Reading a minibinder interface through its mutants

The starting design is a 90-residue minibinder that lays its second and third helices against a cyclic nucleotide-binding domain-containing protein from Bacteroidota. All structures and binding effects described here are computed, not measured.

The target sequence is: MHAFLQHIAQFTTPSPPLVEELRQRAQHHHFGKHELLHAADTVCRRTYWIEQGLVRIYFDKDGKLVTDGFAAENAWMTSAYSFMRGEPDAYAIAAIEPTEAYSLGLDDLLYLFDRFHEMERFGRVIMSAQFIEQSERLNSLRFTSPAEKYQHFCAHYRPILGRLPLGMVASYLGITPETLSRVRAKG

The starting binder sequence is: SKTAKEVKEEIREHLKKANTPEEQKEELWEIIEVLIKLDDDINSEASDGITDEVDEKIELASKSMAAVLAYLLGKISFDELEKVFEEILK

Backbone model:
């Protein structure tokens, strides 16, 4: 709980009543390596803040796992459409390393945003950061050069590059592990 | 999934409804949901390559997210956001 409150405090000043509400509503989780935070084809009822560890979000397309993103310490991970709409989707979220996380449900978030201006401001900042991340990823899909794809990936994920399995990075970039190995050797 | 043209029209309809500050807040939330769905559709459709339709969706999503971000960060007003969208949605 302390680390979660410190994360929020980087962006706003949480009032004592907000702190108390967060203690009551946030859930702590431990996920072992390979354990699912969220199963494909189910409703994602919670958004996750990563206290320690590393997770990925992915989907199965025709028997191949396609990695959509990663989150490590101080990052949020959600199957966003399923979370917002209350509908199942194809995404799964799994721990790559043993992971400690806090989670909040959508109804609790909406209640907190409505009640606490500082929490709403925090939500706007986090959503803005997620939009930057998605915008950068969407533009990277338009690159035909594996080297350009890897360069943009490194600019975003540099702090965790050494923790990521090469095959998952390749699946994220839409290139073969062999192609990725060649690009990494040159860069 | 919806075409880029259908998504543009959906965003346009939400913007038409956003006349008061309260409506702007509500309709912006709806636009964000449209963009999240569009992003999901792109991810599913683009896995084997980028068709012209997928490329058009990527351009729409990227530009729209950048515009929404500029508004959320307070860099532009809602009126300015609407003007930016006029260009995006052409």
């Amino acid at each position: 709980m302390h680390a979660f409150l410190q994360h929020i405090a980087q962006f706003t000043t949480p009032s004592p009543p907000l702190v108390e509400e967060l203690r009551q509503r946030a859930q702590h989780h431990h996920f072992g390596k390979h354990e699912l935070l969220h199963a494909a084809d189910t409703v994602c009822r919670r958004t996750y803040w990563i206290e320690q560890g590393l997770v990925r979000i992915y989907f199965d397309k025709d028997g191949k796992l396609v990695t959509d993103g990663f989150a490590a310490e101080n990052a949020w991970m959600t199957s966003a459409y399923s979370f917002m709409r209350g509908e199942p989707d194809a995404y799964a979220i799994a721990a790559i390393e043993p992971t400690e996380a806090y989670s909040l449900g959508l109804d609790d978030l909406l209640y907190l945003f409505d009640r606490f201006h500082e929490m709403e401001r925090f939500g706007r900042v986090i959503m803005s950061a997620q939009f930057i991340e998605q915008s950068e990823r969407l533009n990277s899909l338009r690159f035909t050069s594996p080297a350009e794809k890897y360069q943009h990936f490194c600019a975003h994920y540099r702090p965790i590059l050494g923790r990521l399995p090469l095959g998952m990075v390749a699946s994220y970039l839409g290139i073969t592990p062999e192609t990725l190995s060649r690009v990494r050797a040159k860069g | 999934s919806k075409t880029a043209k259908e998504v543009k029209e959906e965003i346009r309809e939400h913007l038409k409804k956003a006349n008061t500050p309260e409506e702007q807040k509500e309709e912006l939330w709806e636009i964000i949901e449209v963009l999240i769905k569009l992003d999901d559709d792109i991810n599913s459709e683009a896995s084997d390559g980028i068709t012209d339709e997928v490329d058009e969706k990527i351009e729409l999503a990227s530009k729209s997210m950048a515009a929404v971000l500029a508004y959320l960060l307070g860099k532009i007003s809602f009126d300015e956001l609407e003007k930016v969208f006029e260009e995006i949605l052409k």

The binder's second helix runs from a hydrophobic patch around target Met84 and Phe131, past target Tyr81, to the strands carrying target Lys61 and Asp68. Its third helix follows the target's helical surface from Met127 to Arg142. Every mutation below is in the binder, and each mutant is built on, and compared with, the best design so far.

We begin with Ile58→Tyr, in the third helix, where isoleucine rests against target Leu138 and Arg142. Predicted binding is far weaker than that of the starting design, so Ile58 stays. The mutant cannot be placed reliably on the target, perhaps because a long aromatic side chain does not fit the space isoleucine fills.

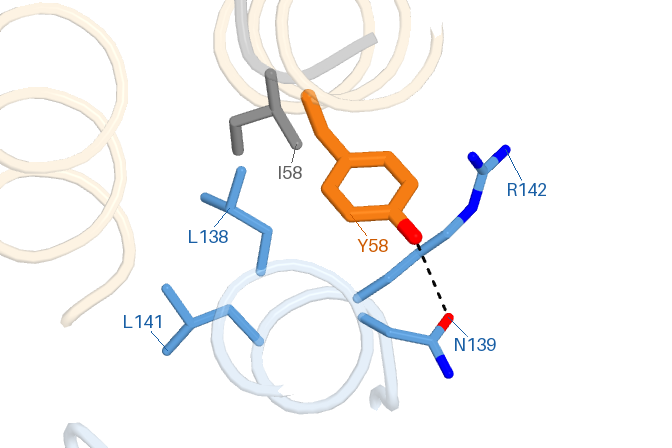
Ile58→Tyr, with the old side chain gray, the new one orange, and target Leu138, Asn139, Leu141 and Arg142 blue. Throughout, dashed lines are the polar contacts of just the one model drawn; the discussion ignores those that don't recur across predictions.

Let's talk about Ile36→Ala/Ser62→Gln. Ile36, in the second helix, touches target Ala80, Tyr81 and Met84, while Ser62, in the third, hydrogen-bonds to target Asn139. The pair helps predicted binding greatly, and both mutations are kept. Ala36 gives up target Met84. Gln62 keeps the bond to Asn139, adds bonds to target Arg142 and the Ser135 backbone, and leans on target Leu138. Glutamine's reach may bridge a gap while alanine lets the helix settle, but their contributions cannot be separated.

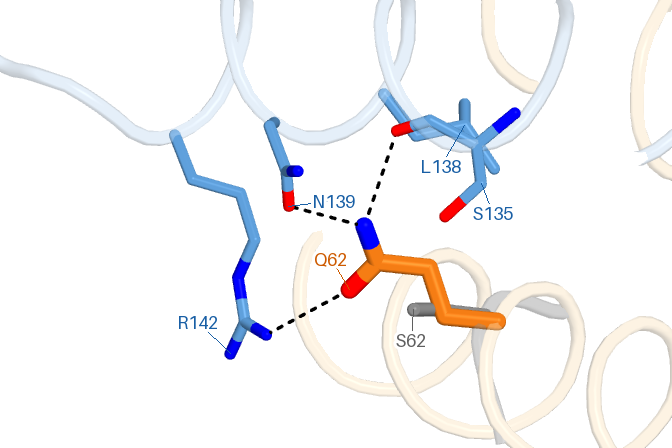
Ser62→Gln beside target Ser135, Leu138, Asn139 and Arg142.

Ile42 sits against target Leu138, and Met65 lies across target Phe131, Gln134 and Ser135. If we introduce Ile42→Tyr/Met65→Tyr, we see far looser predicted binding, and the pair is dropped. No dependable bound arrangement emerges. Crowding by the rigid rings is plausible, though either could be responsible.

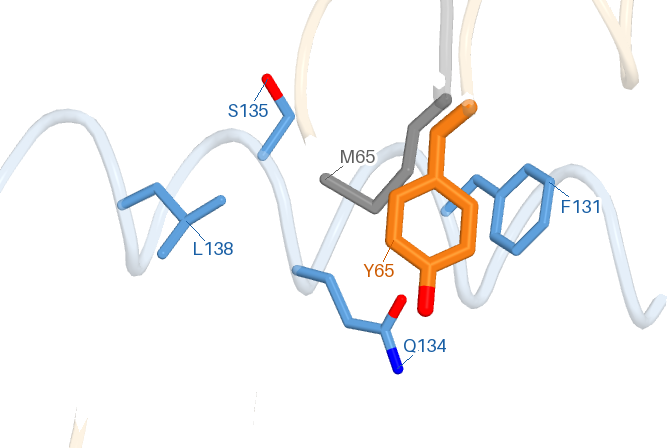
Met65→Tyr, overlaid on the earlier design's pose, with target Phe131, Gln134, Ser135 and Leu138.

Ser44→Pro/Ile58→Val changes a serine that grazes target Phe59 and Lys61, along with the isoleucine on target Leu138 and Arg142. This mutant's computed binding is far weaker than that of the best design so far, so neither mutation is kept. Its placement is uncertain. Proline may disrupt the second helix, having no backbone hydrogen to donate, and valine may underfill its site.

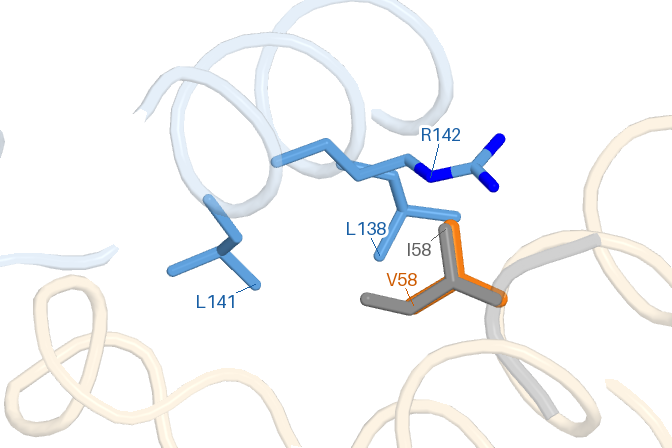
Ile58→Val, overlaid on the earlier design's pose, with target Leu138, Leu141 and Arg142.

Consider Asp40→Glu, in the second helix, where aspartate touches target Tyr91 and sits near the similarly negative target Asp89. It helps predicted binding and is carried forward. Glu40 now rests against target Tyr81 and Asp89 as well as Tyr91. The like charges remain close, so the gain probably comes from the packing that an extra methylene allows.

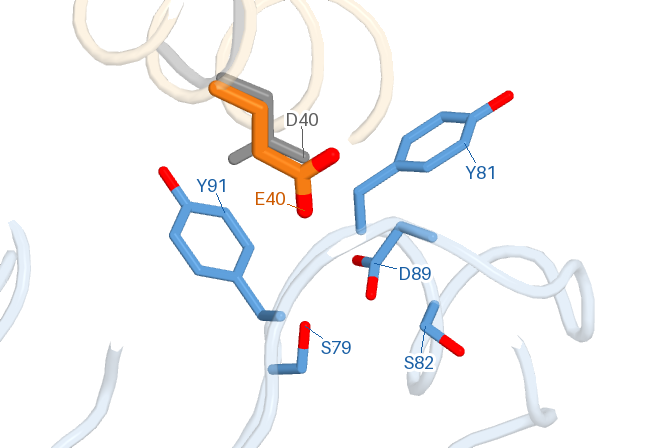
Asp40→Glu among target Tyr81, Asp89 and Tyr91.

Lys37 leans on target Tyr81, and Met65 on target Phe131, Gln134 and Ser135. With Lys37→Leu/Met65→His, modelled binding holds about steady, and the pair is not adopted. Leu37 still meets Tyr81, and His65 retains Phe131 and Gln134. Nearby, binder Leu69 and Leu72 pick up target Phe131 while binder Glu40 loses Tyr81, so gains and losses may cancel.

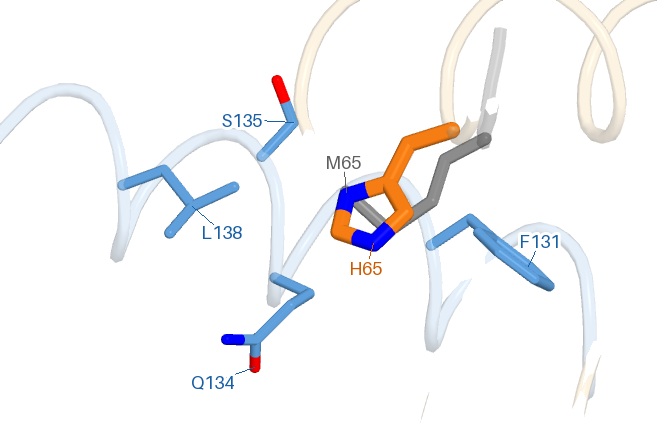
Met65→His beside target Phe131, Gln134, Ser135 and Leu138.

Lys37→Arg/Glu40→Asp alters neighbours that both touch target Tyr81, with the glutamate also reaching target Asp89 and Tyr91. Binding is predicted to be weaker, and the best design so far stands. Arg37 maintains the Tyr81 contact, but Asp40 loses its packing against Tyr81 and Asp89. The shorter acid is the likely cause, since lengthening it alone was favorable earlier.

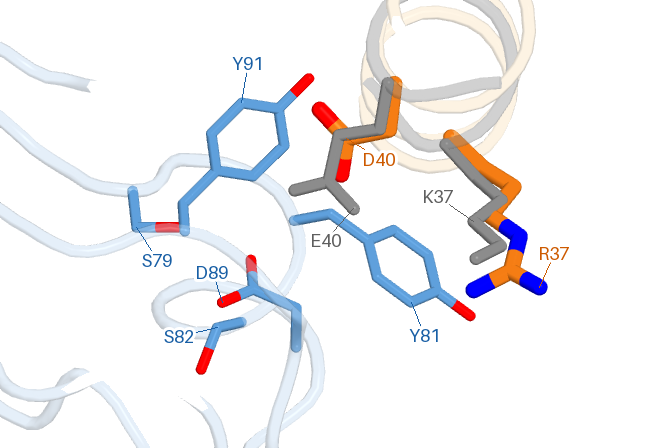
Lys37→Arg/Glu40→Asp with target Tyr81, Asp89 and Tyr91.

Now take Thr51→Ser, at a loop position with no persistent target contact. It leaves predicted binding about the same, and Thr51 stays. Serine does not engage the target either. Binder Ile50 and Ile58 slip off target Leu141 and Leu138 respectively, apparently at little cost.

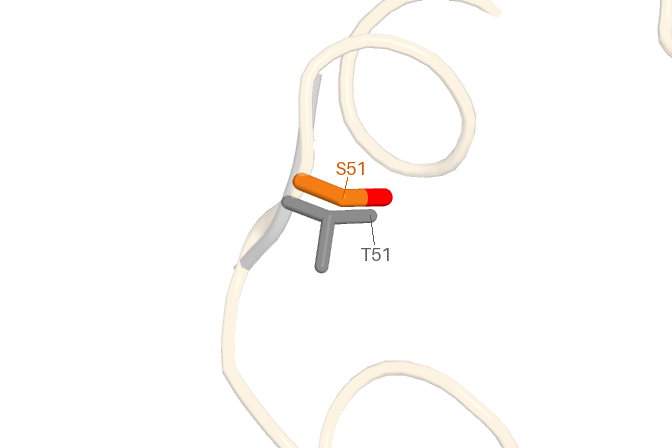
Thr51→Ser, with no target residue near enough to draw.

Leu72, in the third helix, touches target Met127. If we introduce Leu72→Trp, we see essentially steady computed binding, so leucine remains. Tryptophan spreads over target Arg124, Met127, Ser128 and Phe131 and makes a backbone hydrogen bond with Arg124. The contacts do not explain why this broader footprint brings no gain.

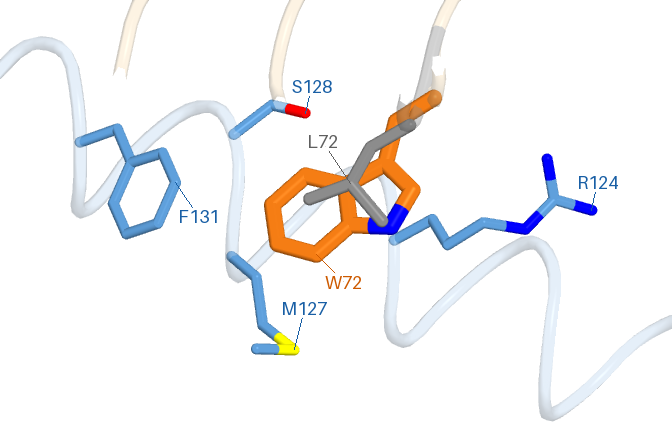
Leu72→Trp with target Arg124, Met127, Ser128 and Phe131.

Asp39→Asn/Ser47→Val lies in the second helix. Asp39 touches target Gln134 close to the negative target Asp68, and Ser47 only brushes target Lys61. Predicted binding is stronger, making this the best design so far. Asn39 keeps the Gln134 contact without the charge, and Val47 nestles against target Phe59, Lys61 and Val66. Reduced repulsion, added hydrophobic packing, or both could account for it.

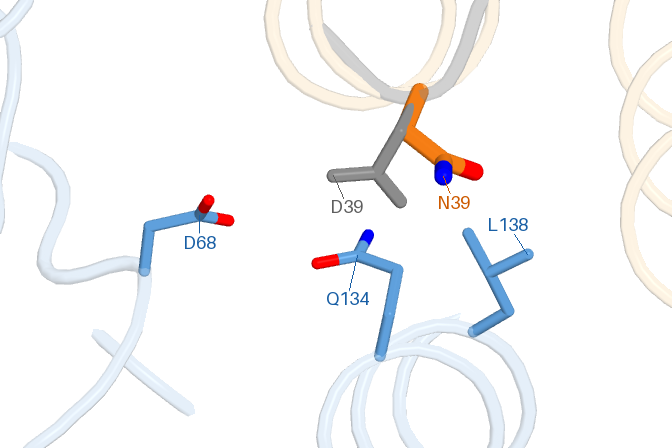
Asp39→Asn near target Asp68, Gln134 and Leu138.

Let's turn to Leu69→Val, where the third-helix leucine meets target Ser128 and Ile132. It improves modelled binding and is kept. Val69 stays on Ser128 but trades Ile132 for target Phe131. Binder Leu35 also reaches that ring, binder Ile58 regains target Leu138, and binder Gln62 adds a hydrogen bond to target Ser135. The smaller side chain may let both helices seat more snugly.

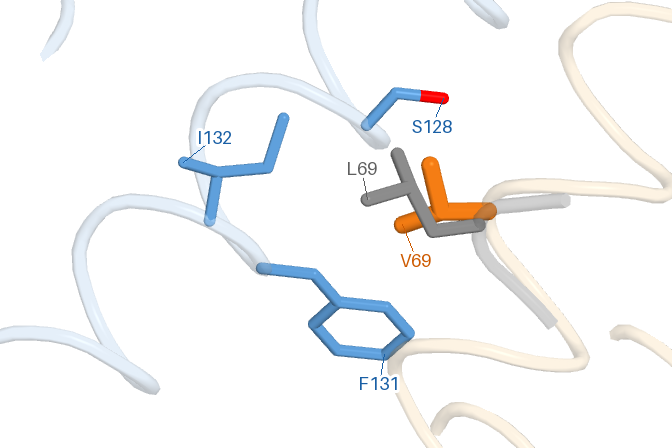
Leu69→Val beside target Ser128, Phe131 and Ile132.

Asp55 forms a salt bridge with target Arg142, which binder Glu59 only skims. Introducing Asp55→Glu/Glu59→Arg gives much the same predicted binding, and neither is retained. Glu55 preserves the bridge and Arg59 remains peripheral, suggesting that either acid can serve at position 55.

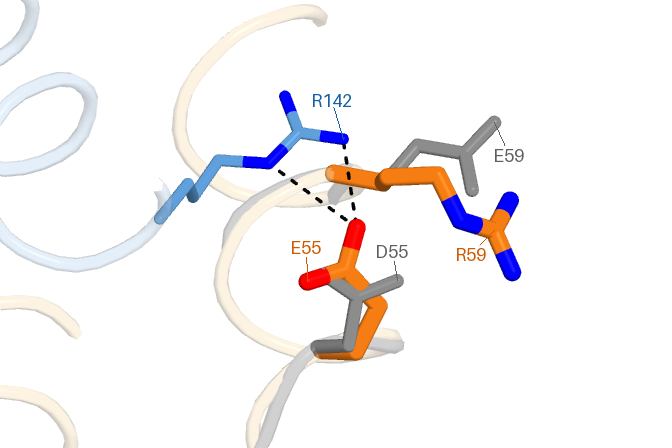
Asp55→Glu/Glu59→Arg with target Arg142.

In Asn43→Asp/Ser44→Lys, the original asparagine touches target Phe59 and hydrogen-bonds to target Asp68, Tyr91 and Arg137, while the serine bonds to target Lys61. Computed binding is on par with the best design so far, which stays in place. Asp43 forms a salt bridge with Arg137 but puts negative charge beside Asp68. Lys44 exchanges the Lys61 bonds for contact with Phe59. These trades may offset each other.

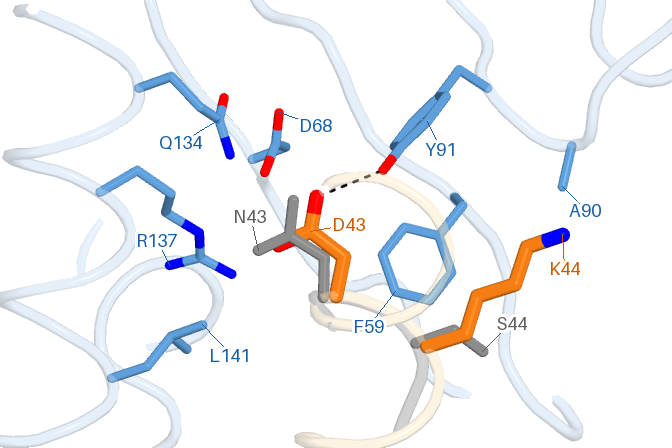
Asn43→Asp/Ser44→Lys among target Phe59, Asp68, Tyr91 and Arg137.

Consider Gln62→Ser/Val69→Phe. Gln62 bonds to target Ser135 and Asn139 and rests on target Leu138, while Val69 touches target Ser128 and Phe131. The pair hurts predicted binding severely and is discarded. Ser62 holds only Asn139, and Phe69 swaps Phe131 for target Ile132. Binder Leu35 and Ala46 also lose target Phe131 and Leu141 respectively. Lost polar reach and added bulk may both contribute.

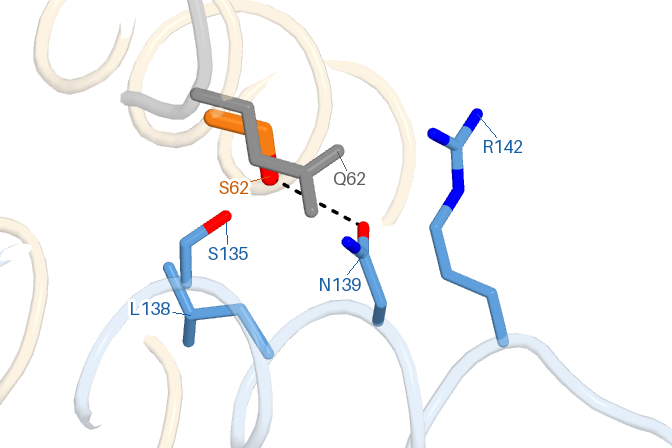
Gln62→Ser beside target Ser135, Leu138, Asn139 and Arg142.

Glu33 lies against target Met84 and forms a salt bridge with target Arg85, as binder Asp55 does with target Arg142. If we introduce Glu33→Met/Asp55→Gln, predicted binding stays about level, and the pair is left out. Both bridges vanish, though Met33 still covers Met84 and Arg85, and Gln55 grazes Arg142. The bridges may matter little, or a new one between binder Lys25 and target Glu120 may compensate.

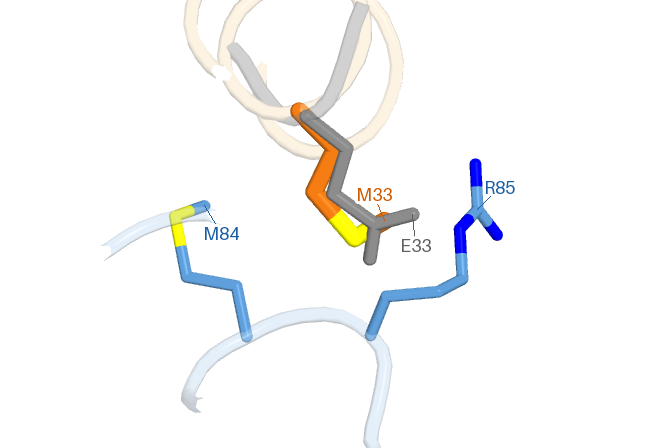
Glu33→Met next to target Met84 and Arg85.

Lys37→Gln/Glu40→Gln replaces the lysine on target Tyr81 and the glutamate on target Tyr81, Asp89 and Tyr91. Expected binding is comparable to that of the best design so far, which is unchanged. Both glutamines preserve the packing, and Gln40 hydrogen-bonds to Asp89. This fits the idea that length matters more than charge at position 40.

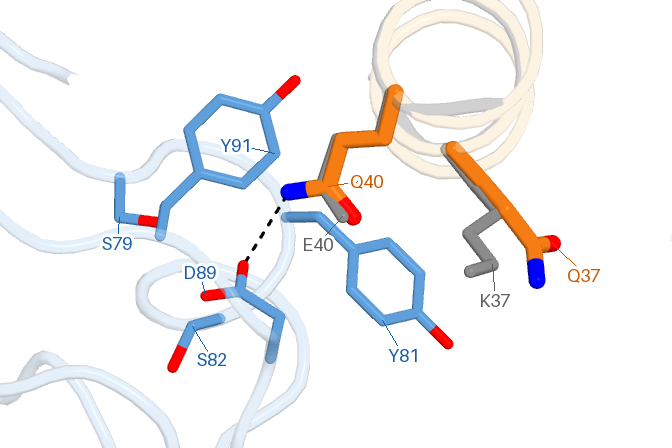
Lys37→Gln/Glu40→Gln with target Tyr81, Asp89 and Tyr91.

The best design overall carries Ile36→Ala/Asp39→Asn/Asp40→Glu/Ser47→Val/Ser62→Gln/Leu69→Val. It is predicted to bind far better than the start, with a confidently modelled interface.

Its sequence is: SKTAKEVKEEIREHLKKANTPEEQKEELWEIIEVLAKLNEDINSEAVDGITDEVDEKIELAQKSMAAVVAYLLGKISFDELEKVFEEILK

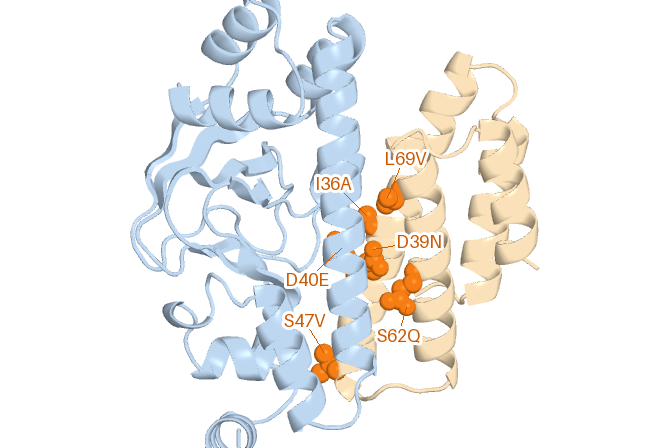
The final complex, with the target pale blue, the binder pale orange, and side chains that differ from the start as orange spheres.

So what does this target want? Along the binder's third helix, the predictions favor isoleucine at 58 against target Leu138 and Arg142, a long polar glutamine at 62 reaching target Ser135 and Asn139, and flexible methionine at 65 with compact valine at 69 around target Phe131. Along the second, they favor a small residue at 36, a neutral amide at 39, a side chain of glutamate's length at 40, a hydrogen-bonding residue at 43, and a small hydrophobic one at 47 facing target Phe59 and Val66. The choices at 36, 39, 43, 47, 62 and 65 rest only on paired mutations.

The predictions argue against tyrosine at 58 and a shorter acid at 40. They also disfavor tyrosines at 42 and 65 together, proline at 44 with valine at 58, and serine at 62 with phenylalanine at 69. Extra bulk at 72 and rearranged salt bridges bring no clear predicted gain, so matching each side chain's size to its site looks like the better guide.